# Fitting a nanobody to a surface of helices and loops

How can one small protein cover exposed hydrophobic side chains while also satisfying the polar and charged groups scattered among them? That is the problem posed by this site on 2-amino-4-hydroxy-6-hydroxymethyldihydropteridine pyrophosphokinase from Segatella.

The target sequence: MILIMKTRTKVIIAIGSNRNQEENVLKAHEHLSCMFRNSLFGPRMWTEPIGLENSDKFLNQVMLGETICSKKSVLAALRSVEQGCGRRIRGPYRKVDVPLDLDLLLYGDEKLHESEWERDYIQSSISYLEEKDAKRDRKYLR

The starting nanobody (VHH): DVQLQESGGGLVQAGGSLRLSCAASGSLLKFFAVGWWRQAPGKEREFVARIGEAGLTDLADSVKGRFTISIDSAENTLALQMNRLKPEDTAVYYCFALGEQLYWGQGTQVTVSS

Computed backbone of the complex, before any changes:
Amino acid sequence: MILIMKTRTKVIIAIGSNRNQEENVLKAHEHLSCMFRNSLFGPRMWTEPIGLENSDKFLNQVMLGETICSKKSVLAALRSVEQGCGRRIRGPYRKVDVPLDLDLLLYGDEKLHESEWERDYIQSSISYLEEKDAKRDRKYLR
Amino acid sequence: DVQLQESGGGLVQAGGSLRLSCAASGSLLKFFAVGWWRQAPGKEREFVARIGEAGLTDLADSVKGRFTISIDSAENTLALQMNRLKPEDTAVYYCFALGEQLYWGQGTQVTVSS
Repeated sequence: MILIMKTRTKVIIAIGSNRNQEENVLKAHEHLSCMFRNSLFGPRMWTEPIGLENSDKFLNQVMLGETICSKKSVLAALRSVEQGCGRRIRGPYRKVDVPLDLDLLLYGDEKLHESEWERDYIQSSISYLEEKDAKRDRKYLR
Repeated sequence: DVQLQESGGGLVQAGGSLRLSCAASGSLLKFFAVGWWRQAPGKEREFVARIGEAGLTDLADSVKGRFTISIDSAENTLALQMNRLKPEDTAVYYCFALGEQLYWGQGTQVTVSS
């Protein structure tokens, strides 16, 4: 019991939006900051939609953070935040509408959404965040 | 819409204690997380404390051991017990509730004099 409580689980979350992109990504930033400890946010990056022909550009961001919550609880919370930004709209003749997409990419040592890990902006963002995390000063070590 | 109202702020000398309360118009137990942030003059908001799903609590390192967060389910209020207060704890304290939407209170001033 004594030593079990000092370890937090590392998480990586991909944030994406193709509608009201700056507003919705900012909303995600605020929610994730309230959800996770020691959160770090990578650069925001615009990308063309992947596999979506009738879609606006995506604004993307990646967050690295820590949690004491289970994977199940984290996934449920991310779903709730997505629902709060409105539902996705897909129709045969309508624009693909993704107000907010939150994908848990890493929970501890477990990778999720493995195909997303191959995307260039995901890889560069993770590299950036890992470097920023390593540089984060711990008062007692410096 | 959920309404959040903070109370219990005020002026206290260093080393003293205050108890903040946040009343909610809806059940606090339905949110994924409820907690407190604070903002000192000229500074960005900073995290203070949170109660998450299953009642798990997390506190900022700067307040760990001094602050305690709790929910009074009978009164449907979120509380922050602040002990051994320091001048650097001076800030406006905001409660929040995180569900499908993120709700904030209006804030309550805490001033810790030396």

All structures and binding effects here come from computation rather than experiment. Numbering runs sequentially along each chain, without an antibody scheme, and residues belong to the nanobody unless marked as the target's. Each mutant is built on and compared with the working design, the best so far.

Initially, framework residues W37 and W104 join F96 and L102 of the CDR3 loop around target C34. D58 and D61 form salt bridges with target R37, while E53 in CDR2 hydrogen-bonds to target S73.

## Around target R37 and C34

The first mutant combines D58->E and F96->V. D58 lies against target R37, pairing with its charge, and F96 rests on target C34. The mutant's predicted affinity is far lower than that of the starting design, and no reliable binding geometry emerges. Either the longer acid or the missing ring could be responsible.

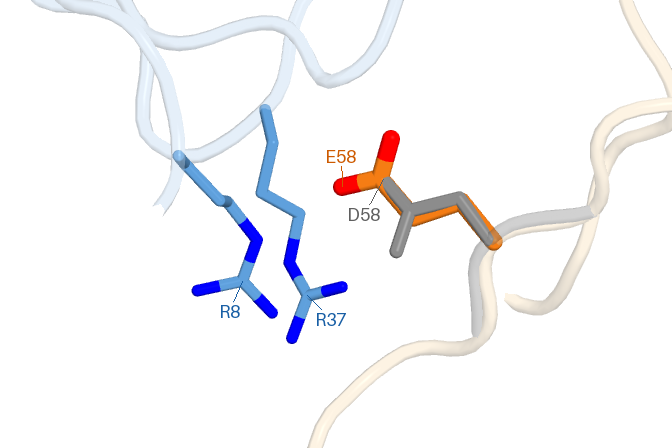
D58->E near target R8 and R37, overlaid on the earlier pose, with the old side chain gray, the new one orange and target residues blue. These views use one predicted model apiece and draw its polar contacts as dashes; only those that persist from model to model count as bonds in the text.

L102->V shortens a side chain that touches target E30, H31 and C34. As a result, much predicted affinity is lost. The nanobody cannot be placed with confidence; valine may be too short to span this stretch of helix.

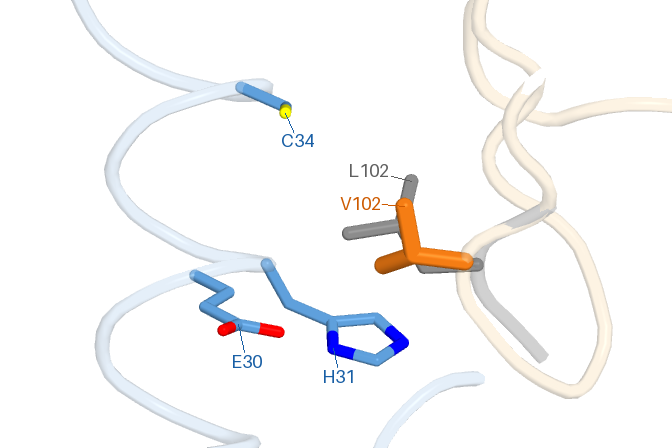
L102->V, overlaid on the earlier pose, with target E30, H31 and C34.

D58->E alone lengthens the salt-bridge partner of target R37. With this change, the modelled complex seems more loosely bound, and its arrangement is uncertain. Charge is conserved, so reach probably matters. The loss is milder than in the double mutant, suggesting that F96->V does harm of its own there.

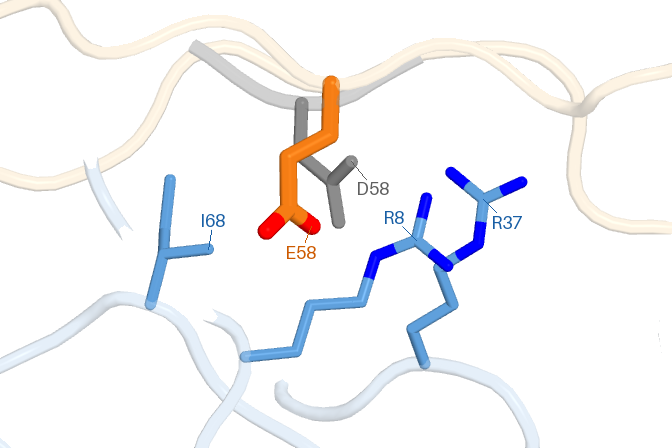
D58->E with target R8, R37 and I68.

## The helices bearing target S73 and C34

E53->D shortens the acid that hydrogen-bonds to target S73. This mutant's computed affinity is higher, and it becomes the working design. D53 keeps the hydrogen bond and also settles against that serine, while E100 gains contact with target S80. The shorter side chain plausibly permits a closer fit.

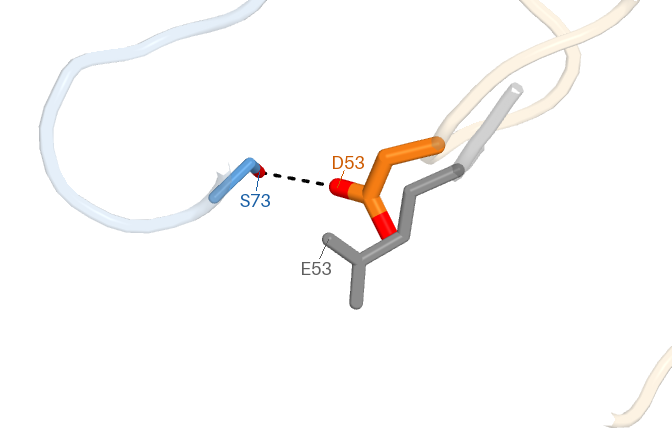
E53->D beside target S73.

D53->I replaces that partner of target S73 with a branched hydrocarbon. The result is a large loss of predicted affinity, with no dependable pose. Losing the hydrogen bond may contribute, as may branching so close to the backbone.

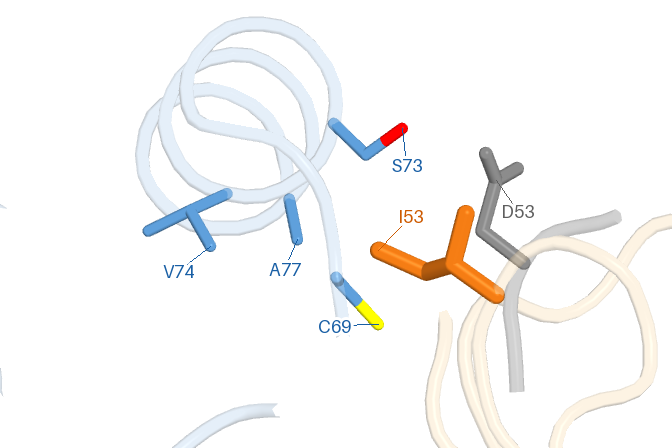
D53->I among target C69, S73, V74 and A77.

L102->I rearranges the leucine that covers target E30, H31 and C34 and whose backbone hydrogen-bonds to that histidine. With isoleucine, the modelled complex seems far more loosely bound. Its contacts cannot be assigned reliably, but these residues are isomers, so shape is a likelier explanation than hydrophobicity.

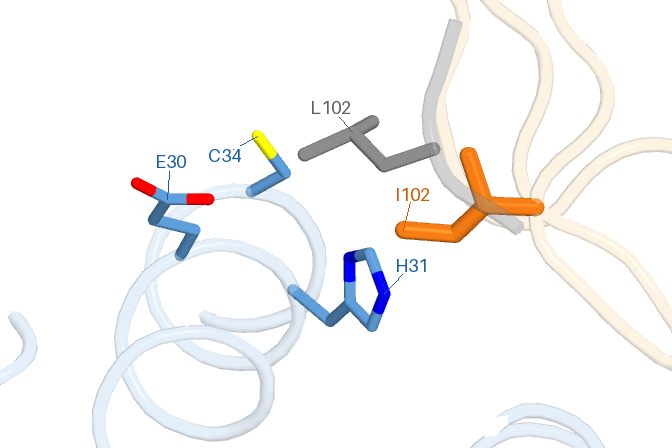
L102->I with target E30, H31 and C34.

D53->E restores the longer acid in place of the aspartate bonded to target S73, and the accompanying A54->G trims a residue with no lasting target contact. Predicted affinity is lower than the working design's. E53 now lies against target C69, and several contacts disappear: L59 with target R37, E100 packing with target S80, and Q101 with target G84. This agrees with the earlier preference for aspartate, although glycine may also loosen the loop.

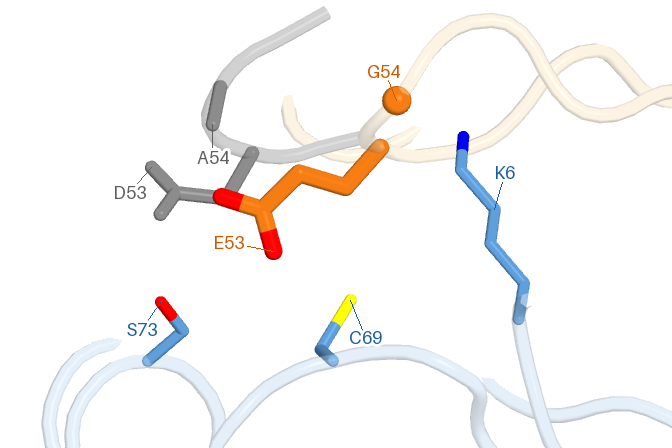
D53->E and A54->G with target K6, C69 and S73.

F96->W enlarges the ring resting on target C34. As a result, computed affinity falls. W96 still meets the cysteine, but L98 loses its own contact there, and E100 no longer lies against target S80. The larger ring may prop the surfaces apart.

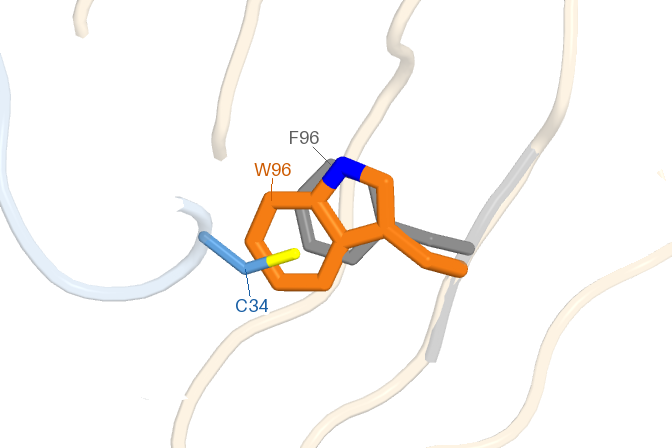
F96->W beside target C34.

## The loop at target I68 and C69, and the neighboring helices

G52->L and Q101->N come together. G52 has no steady target partner, while Q101 hydrogen-bonds to the backbone of target G84. With both changes, the modelled complex seems far more tightly bound, and both enter the working design. L52 covers target I68 and C69, and L56 now reaches that cysteine too, whereas N101 only grazes target H31 and G84. New hydrophobic burial is an attractive explanation, but neither change is tested alone.

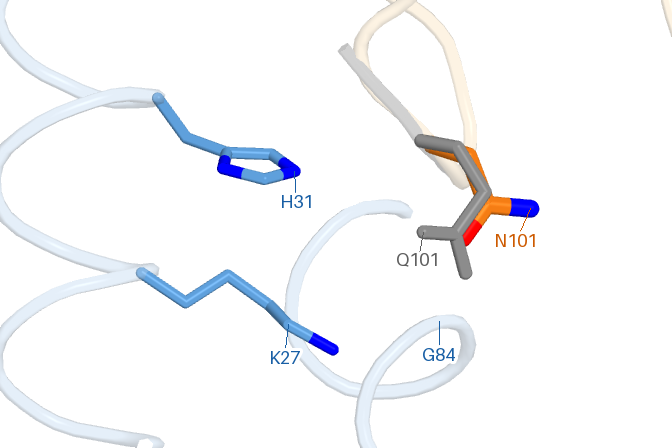
Q101->N with target K27, H31 and G84.

The next mutant pairs L56->Y with L98->I. L56 touches target I68 and C69, and L98 touches target H31, C34 and M35. Its predicted affinity is far lower. Y56 loses target C69 and I98 loses target C34, with their other contacts retained. Poorer coverage of either cysteine could account for the drop.

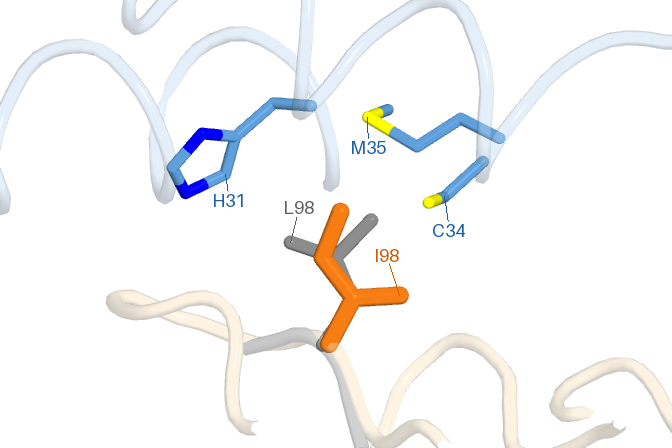
L98->I with target H31, C34 and M35.

F32->L alters the CDR1 ring lying on target A77, while L56->I alters the leucine on target I68 and C69. Together they cost a great deal of computed affinity. L32 keeps its partner, but I56 exchanges target C69 for target K6. The D53 hydrogen bond to target S73 and the E100 packing against target S80 also vanish, suggesting a wider shift that either change could cause.

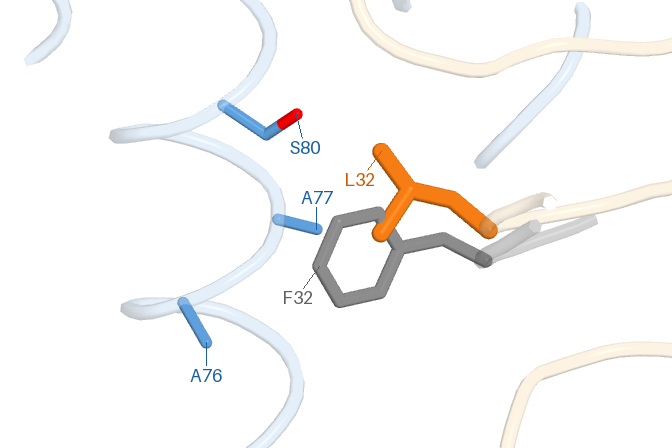
F32->L with target A76, A77 and S80.

R50->G removes a side chain that hydrogen-bonds to the backbone of target C34, and L102->A truncates the leucine over target E30, H31 and C34. With this pair, the predicted complex seems much looser. G50 makes no lasting contact, and A102 meets only target H31. F47 gains contact with target R37 and E100 bonds to target H31, but L59 and D61 lose their bonds to that arginine. Removing so much bulk probably reseats the nanobody.

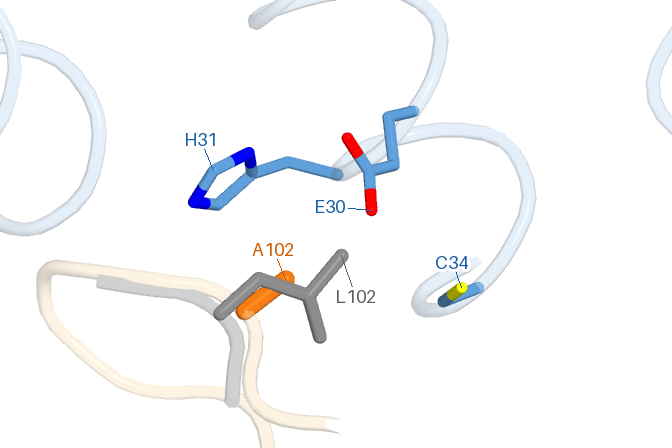
L102->A with target E30, H31 and C34.

L102->Q puts a polar amide where leucine covers target E30, H31 and C34. The mutant's expected affinity is far lower, and its placement is unresolved. Taken with valine and isoleucine, this suggests that the patch favors both leucine's shape and its nonpolar character.

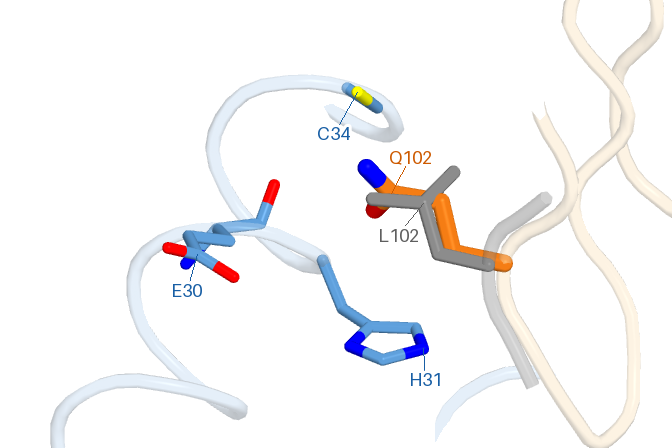
L102->Q with target E30, H31 and C34.

## From target G84 back to target I68

N101->I changes a residue that only skims target H31 and G84. As a result, predicted affinity is lost. I101 just brushes the histidine, and such faint contacts do not explain the decline.

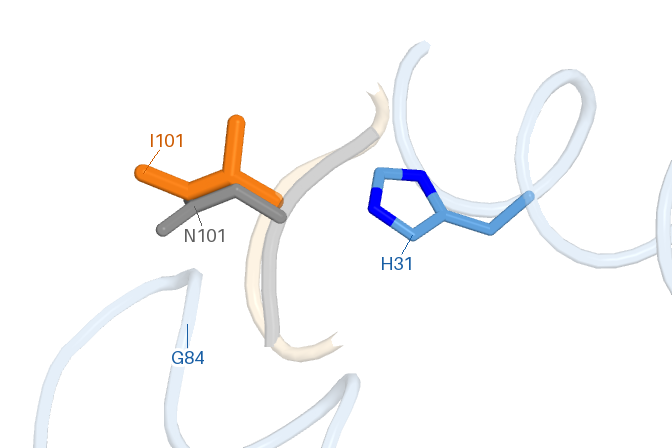
N101->I with target H31 and G84.

E100->H changes a residue that lies against target S80 and hydrogen-bonds to it through its own backbone. With histidine, the modelled complex seems about as tightly bound, so the working design keeps E100. H100 bonds to both the side chain and backbone of target S80 and also touches target Q83, while L98 loses target C34. The gains and the loss may cancel.

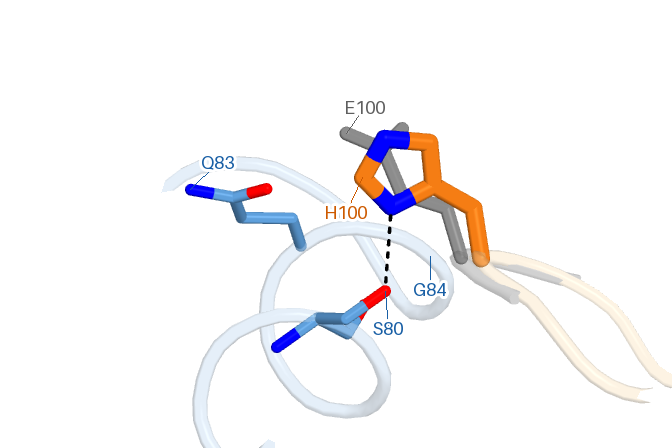
E100->H with target S80, Q83 and G84.

L56->R introduces charge where leucine covers target I68 and C69. Computed affinity is far lower than the working design's. R56 hydrogen-bonds to the backbone of target I68 but gives up the nonpolar packing, apparently a poor trade.

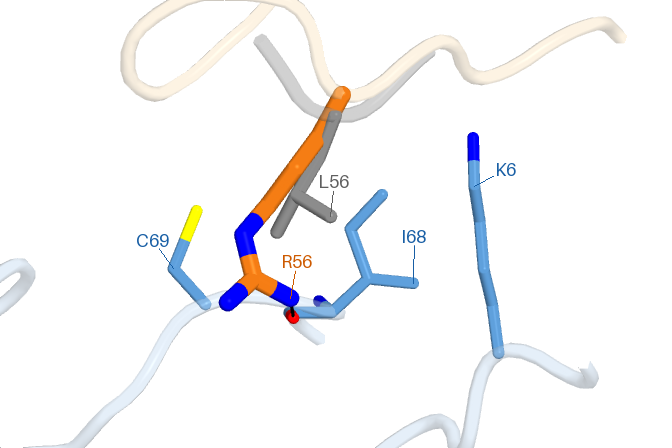
L56->R with target K6, I68 and C69.

D53->F replaces the hydrogen-bond partner of target S73, together with G99->S at a residue in slight contact with target S80 and V81. Predicted affinity is neither appreciably gained nor lost, and the working design stands. F53 rests against target S73, and S99 keeps the same light contacts. L98 loses target C34, and the E100 backbone loses its bond to target S80. Ring packing may substitute for the aspartate's hydrogen bond, though S99 could also compensate.

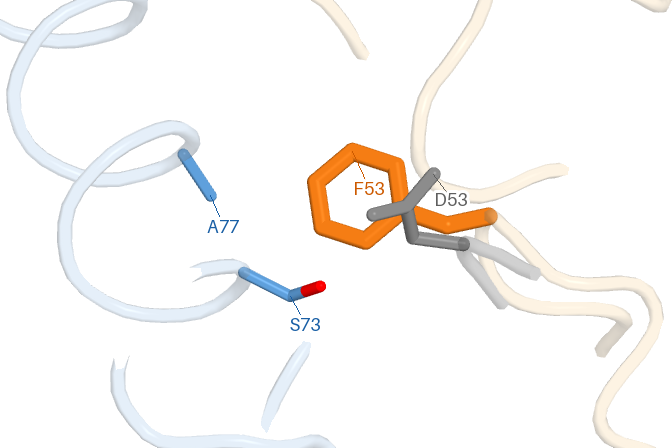
D53->F with target S73 and A77.

## The whole interface

The best design carries G52->L, E53->D and Q101->N. It is predicted to bind far better than the start, with moderate confidence in the modelled interface.

Its sequence: DVQLQESGGGLVQAGGSLRLSCAASGSLLKFFAVGWWRQAPGKEREFVARILDAGLTDLADSVKGRFTISIDSAENTLALQMNRLKPEDTAVYYCFALGENLYWGQGTQVTVSS

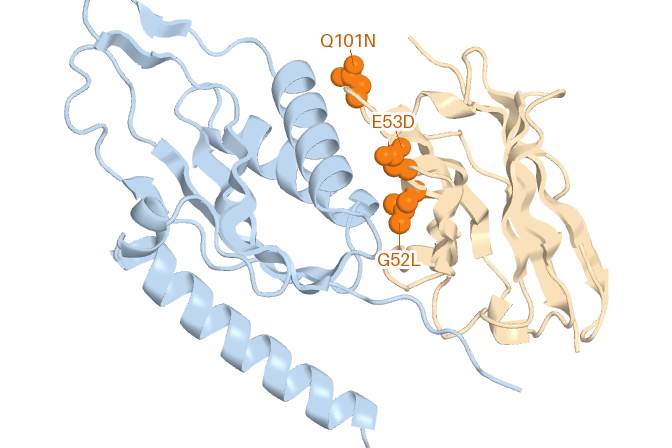
The final complex, with the target pale blue, the nanobody pale orange and side chains that differ from the start as orange spheres.

The predictions favor closely fitted hydrophobic cover on two patches. Around target H31, C34 and M35, this comes from W37, F96, L98, L102 and W104, with R50 bonding to the target backbone. Position 102 prefers leucine to every alternative tried, and position 96 prefers phenylalanine to tryptophan. At target I68 and C69, the cover comes from L52 and L56, although the benefit of L52 is seen only together with N101.

Among the polar contacts, the predictions favor aspartate over glutamate at position 58, facing target R37, and at position 53, facing target S73. Position 53 also tolerates phenylalanine alongside S99, and position 100 accepts histidine. The changes to avoid are isoleucine at 53, 101 or 102, a shorter or polar side chain at 102, and arginine at 56. On this surface, keeping the charge or hydrophobicity of a residue is not enough to preserve predicted binding: length and branching matter too.